The binder covers a largely hydrophobic stretch of β-strands, rimmed by loops and several charged side chains, on a DUF2158 domain-containing protein from Paracoccaceae. All structures and binding outcomes here are computed, and none has been checked by experiment.

Target sequence: MAQIVGKDLVMRRHGMTVHLRYDVDGTVEVKAPLLDGVGRWVLVGDSLCMTLTEGPRRGETCHVFEDIGGGGYKNSEGQILRQR

Starting design, a helical 73-residue minibinder: MSEIMREVLEIIYLMFKMAKKLDPKYRKKLLDAASEYMMMLLFYPKKFEKEENQKKALKILKKIYKKYKKKVN

Each round mutates the incumbent, meaning the best design so far, and is compared with it. Residues belong to the binder unless marked as the target's.

### Round 1: Asp32Ala, Glu36Met, Leu42Arg, Tyr44His

Leu42 rests on target Arg13 and Val18, and Tyr44 on target Thr61 and Glu77. Asp32 grazes the target, while Glu36 has no lasting contact. Predicted affinity decreases sharply, and no reliable binding pose emerges. Placing arginine beside target Arg13 may be costly, though the four mutations cannot be separated.

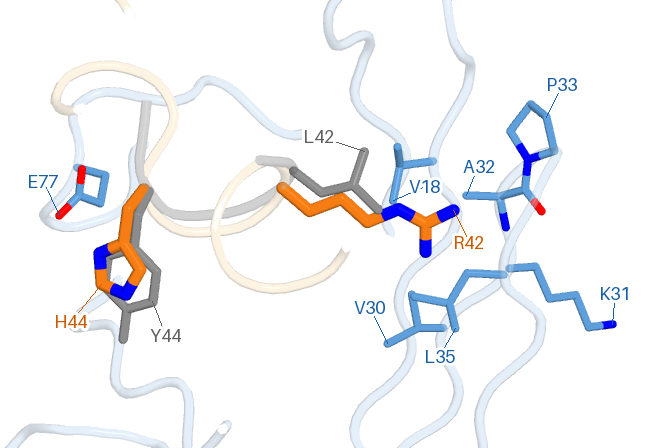
Tyr44His and Leu42Arg overlaid on the incumbent's pose, with old side chains gray, new ones orange, and target residues including Val18 and Glu77 blue. Only one of the repeated predictions is pictured each time, with dashes for its possible hydrogen bonds; the description keeps to bonds found in a majority of the models.

### Round 2: Ile60Glu

Ile60, in helix 4, makes no stable contact with the target. Computed binding is essentially unchanged, probably because the glutamate also stays off the interface. The mutation is not kept.

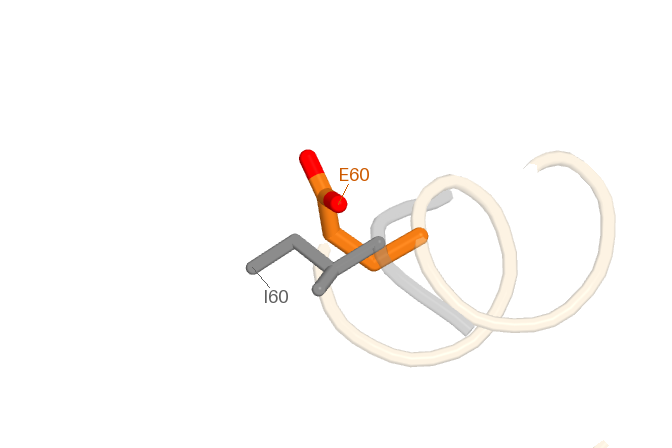
Ile60Glu, with no target residue close enough to draw.

### Round 3: Ser35Gln

Ser35, in helix 2, brushes target Leu35. Predicted affinity holds about level, so serine stays. The glutamine reaches target Pro56 and Arg57 and hydrogen-bonds to their backbones, a gain perhaps offset by the cost of stripping water from polar groups.

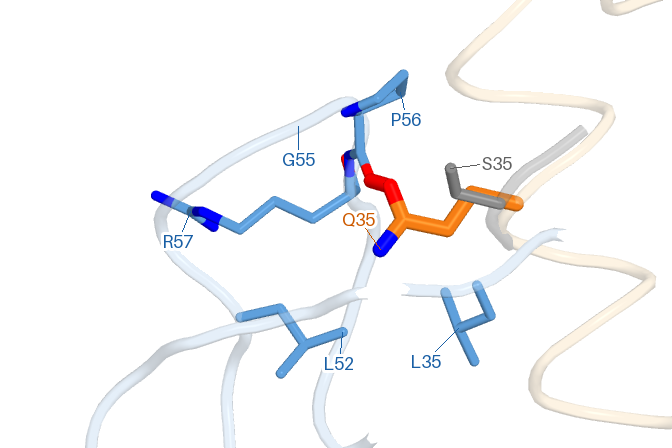
Ser35Gln beside target Leu35, Pro56 and Arg57.

### Round 4: Leu9Gln, Ile12Phe, Leu41Lys, Phe43Ile

Leu9 and Leu41 lie against target His14, and Ile12 has no regular partner. Phe43, at the end of helix 2, sits in a pocket of target Met11, Val18, Val30, Met50, Thr61 and His63. The set is predicted to weaken binding greatly, leaving no trustworthy complex. Losing the ring from that pocket is one plausible cause.

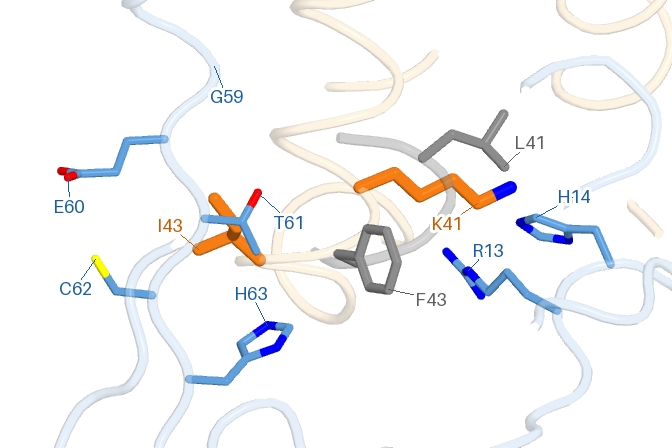
Phe43Ile and Leu41Lys overlaid on the incumbent's pose, near target His14, Thr61 and His63.

### Round 5: Glu36Lys

Glu36, in helix 2, has no persistent target partner. Computed binding hardly moves, and the incumbent stands. The lysine leans on target Arg58, while Pro45 gains contact with target Arg13 and Phe43 loses target Val18. These small shifts may cancel out.

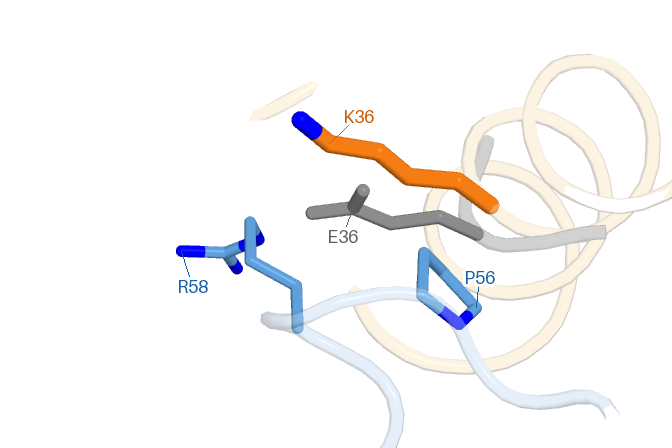
Glu36Lys with target Pro56 and Arg58.

### Round 6: Leu9Trp, Asp32Glu, Phe43Ser, Lys46Met

Leu9 touches target His14, Asp32 skims target Gly55 and Pro56, Phe43 fills the pocket, and Lys46 meets target Glu77. This variant is predicted to bind far more weakly and cannot be placed with confidence. Serine would leave the pocket mostly empty, which likely contributes.

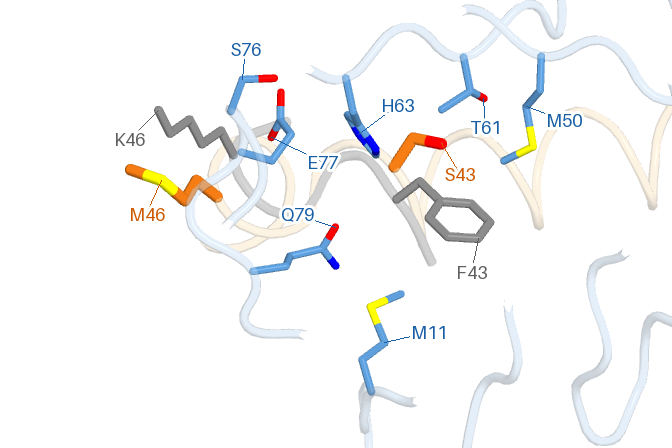
Phe43Ser and Lys46Met overlaid on the incumbent's pose, near target Met50, His63 and Glu77.

### Round 7: Phe43Lys

Here only the pocket phenylalanine changes. Computed binding goes down, and the pose becomes uncertain. Lysine presumably cannot replace a flat, nonpolar ring among the target's methionines and valines, where its charge would be expensive to bury.

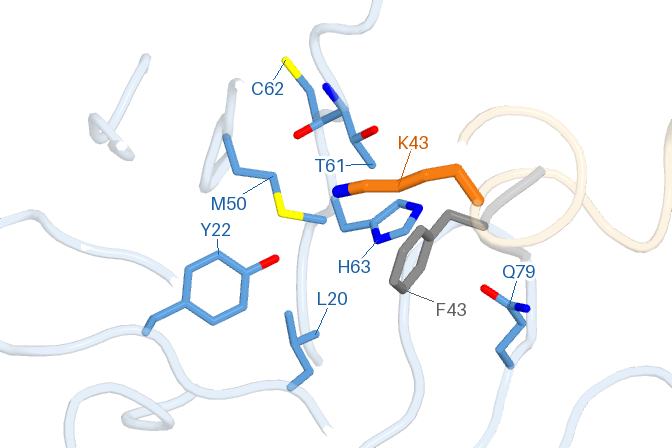
Phe43Lys overlaid on the incumbent's pose, near target Met50, Thr61 and His63.

### Round 8: Ala57Leu

Ala57 sits in helix 4 without a steady target contact. The mutation is expected to reduce affinity, and no dependable pose results. Interface contacts do not explain this.

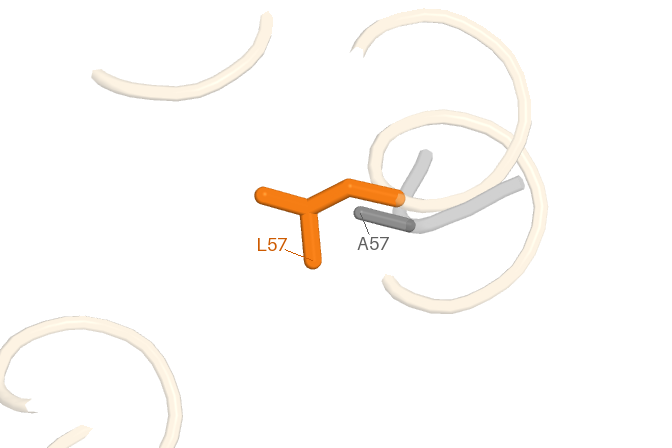
Ala57Leu, with no target residue within drawing range.

### Round 9: Leu42Phe

Leu42, in helix 2, contacts target Arg13 and Val18, and its backbone hydrogen-bonds to target Gln79. Predicted affinity decreases. With no convincing complex the cause is unclear, but extra hydrophobic bulk alone does not appear to help here.

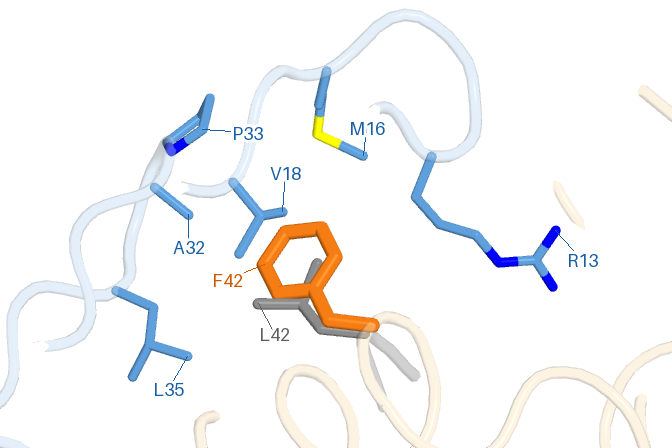
Leu42Phe among target Arg13, Val18, Ala32 and Pro33.

### Round 10: Lys28Arg, Leu42Asn, Pro45Gly, Phe48Leu

Leu42 lies on the target's strands, and Pro45 opens helix 3 against target Glu77 and Gln79. Lys28 and Phe48 make only glancing contact. Computed binding goes down steeply, with no settled pose. Asparagine may sacrifice nonpolar packing, and glycine may loosen the turn next to Phe43.

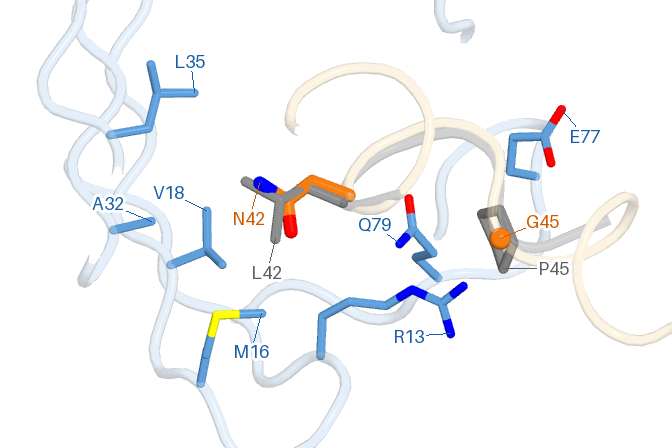
Leu42Asn and Pro45Gly overlaid on the incumbent's pose, near target Val18, Glu77 and Gln79.

### Round 11: Tyr13Phe, Phe43Tyr, Tyr44Phe, Phe48Tyr

Each mutation adds or removes a hydroxyl. Tyr13 touches target Leu34, Phe43 occupies the pocket, Tyr44 hydrogen-bonds to the backbone of target Cys62, and Phe48 grazes target Arg13. Together the swaps are predicted to weaken binding severely, and no credible pose remains. Burying a hydroxyl at 43 and losing one at 44 could both matter.

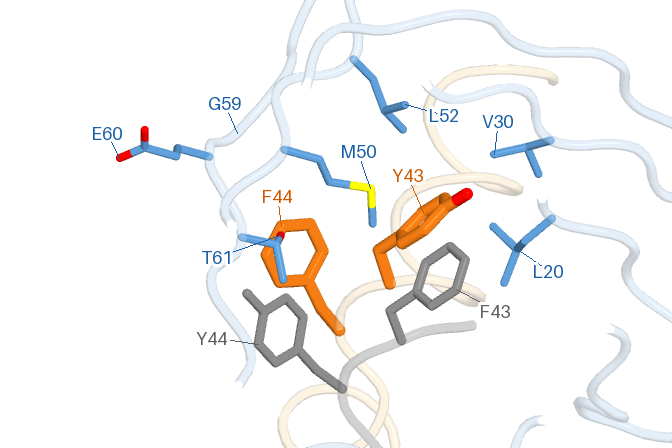
Phe43Tyr and Tyr44Phe with target Val30, Met50 and Thr61.

### Round 12: Asp32Asn, Phe43Leu, Tyr44Phe, Lys46Arg

Asp32 is at the interface's fringe, Phe43 is in the pocket, and Tyr44 and Lys46 both touch target Glu77. The variant is predicted to bind more weakly, and its placement is unreliable. Leucine is hydrophobic but may fill the pocket less well, and Phe44 cannot make tyrosine's hydrogen bond.

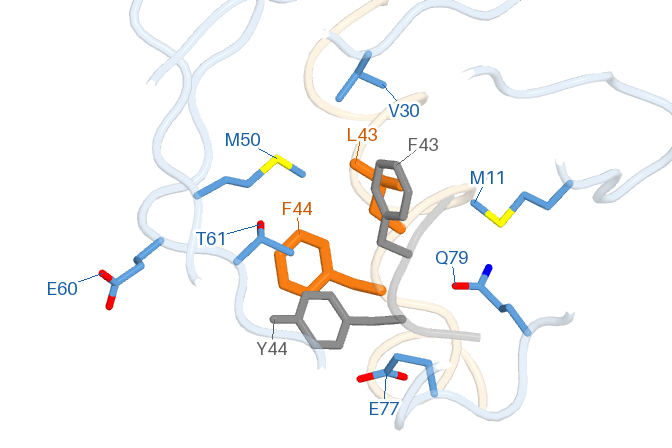
Phe43Leu and Tyr44Phe with target Met11, Met50, Thr61 and Glu77.

### Round 13: Met5Ile, Asp32Gly, Met38Asp, Pro45Ile

Met5 contacts target His14, Asp32 skims a target loop, Met38 covers target Leu34 and Leu35, and Pro45 meets target Glu77 and Gln79. Predicted affinity decreases greatly, without a clear pose to inspect. An aspartate facing leucines is one suspect among several.

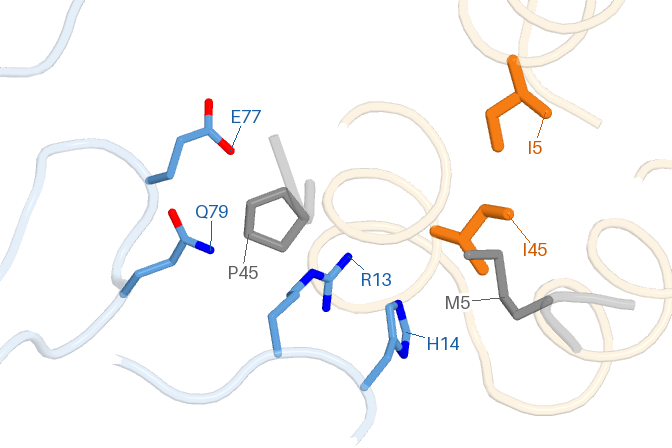
Pro45Ile and Met5Ile overlaid on the incumbent's pose, near target His14, Glu77 and Gln79.

### Round 14: Asp32Glu, Ser35Gly, Tyr44His, Ala57Leu

Of these residues only Tyr44 is firmly engaged, with target Thr61, Cys62 and Glu77. Computed binding stays about the same, and the starting design remains the incumbent. His44 makes only light contact, Met5 and Leu41 slip off target His14, and Pro45 gains target Arg13. Tyr44 thus seems replaceable in this setting, and the earlier cost of Ala57Leu appears to depend on context.

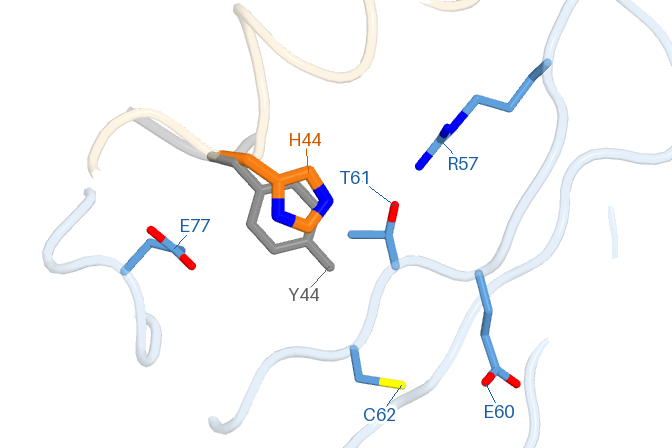
Tyr44His beside target Thr61, Cys62 and Glu77.

### Round 15: Leu41Phe

Leu41, in helix 2, rests on target His14 and hydrogen-bonds through its backbone to target Arg13. The mutation is predicted to strengthen binding, and the variant becomes the incumbent. Phe41 keeps that bond and spreads across target Arg13, His14 and Met16, so broader packing is the likely reason. Elsewhere, Glu49 gains a hydrogen bond to target His14 and Ser35 settles against target Pro56, while Leu42 loses target Val18.

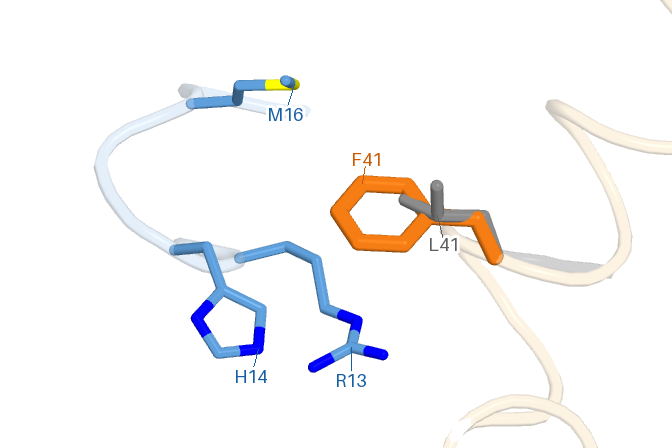
Leu41Phe with target Arg13, His14 and Met16.

### Round 16: Phe16Glu, Ser35Gln, Met40Asp, Leu42Tyr

Phe16, in helix 1, touches target Leu34, Ser35 meets target Pro56, and Leu42 leans on target Arg13. Met40 has no stable partner. Predicted affinity increases greatly, and all four mutations are carried forward.

Tyr42 nestles among target Arg13, Met16, Val18, Ala32 and Leu35 and hydrogen-bonds to the backbone of target Pro33. Glu16 and Gln35 bond to the backbones of target Leu34 and Glu54, respectively, while Asp40 stays unengaged. Ile12 and Met15 take over from Tyr13 on target Leu34. Tyrosine's hydroxyl may supply what phenylalanine lacked in round 9, but no single mutation can be credited.

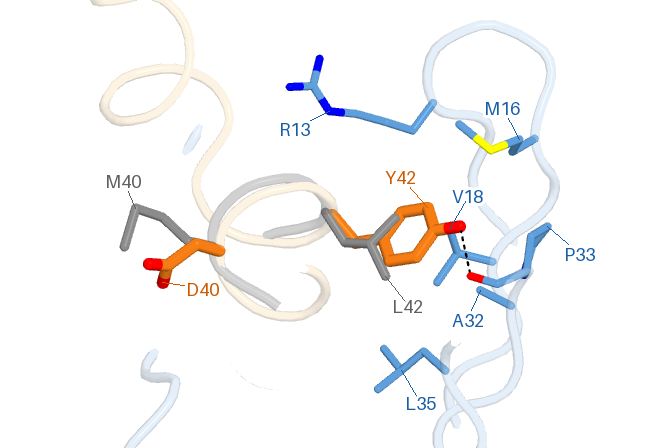
Leu42Tyr and Met40Asp, with target Arg13, Val18, Pro33 and Leu35.

### Round 17: Glu16Val, Glu36Lys, Tyr42Trp, Phe43Val

Glu16 and Tyr42 bond to target loop backbone, Glu36 now forms a salt bridge with target Arg58, and Phe43 fills the pocket. The combination is expected to reduce affinity substantially and is dropped. Trp42 preserves tyrosine's contacts, but Val16 loses the hydrogen bond, Lys36 loses the salt bridge, and Val43 reaches only target His63. Tyr44 also lets go of target Cys62. The vacated pocket is probably a major cost.

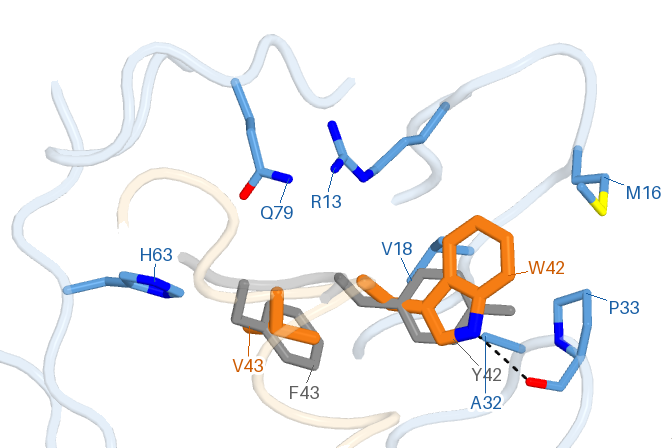
Tyr42Trp and Phe43Val with target Val18, Pro33 and His63.

### Round 18: Glu36Ile, Phe41Pro, Tyr42Arg, Pro45Ala

Glu36 pairs with target Arg58, Phe41 and Tyr42 cover target Arg13 and Met16, and Pro45 meets target Glu77 and Gln79. Computed binding goes down sharply, no reliable pose is found, and the incumbent stays. Proline may distort helix 2, and arginine would bring charge into a largely nonpolar site.

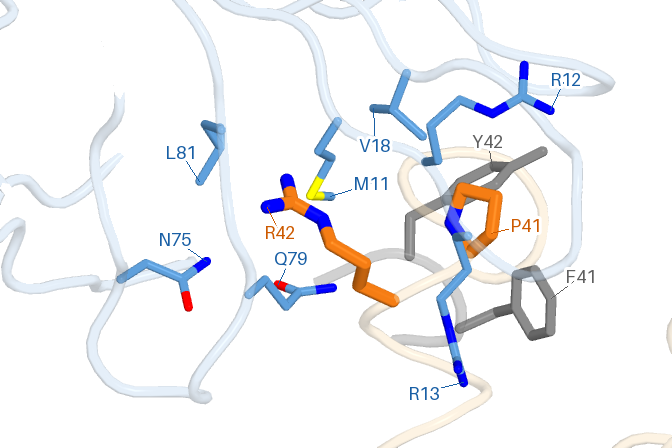
Tyr42Arg and Phe41Pro overlaid on the incumbent's pose, near target Arg13, Val18 and Gln79.

### What the predictions favor

The best design comes from round 16. It carries Phe16Glu, Ser35Gln, Met40Asp, Leu41Phe and Leu42Tyr, and is predicted to bind far more tightly than the start.

Its sequence: MSEIMREVLEIIYLMEKMAKKLDPKYRKKLLDAAQEYMMDFYFYPKKFEKEENQKKALKILKKIYKKYKKKVN

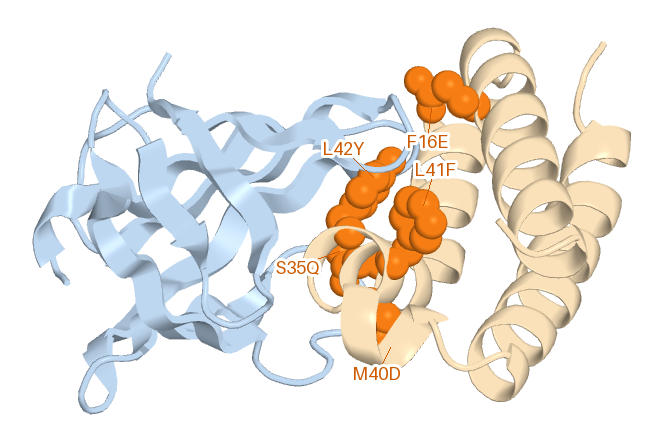
The final complex, with the target pale blue, the binder pale orange and mutated side chains as orange spheres.

The predictions favor an aromatic cluster at the end of helix 2. Phe43 fills the hydrophobic pocket, Phe41 covers target Arg13, His14 and Met16, and position 42 appears to suit a ring that can also donate a hydrogen bond. Around this core, the best design uses nonpolar Ile12, Met15, Leu31 and Met38 against target Leu34, Met39 against target Met50 and Leu52, and Pro45 against target Glu77 and Gln79. At the rim, Glu16 and Gln35 bond to target loop backbone and Glu36 pairs with target Arg58, though their individual value in this design is untested.

Above all, the predictions argue against replacing Phe43: every variant that does so loses computed binding, although only lysine is tried alone. They also disfavor phenylalanine at 42 and, less certainly, arginine or asparagine there, charge at 38 or 41, proline at 41, and the loss of Pro45. Extra rim contacts alone need not raise predicted affinity.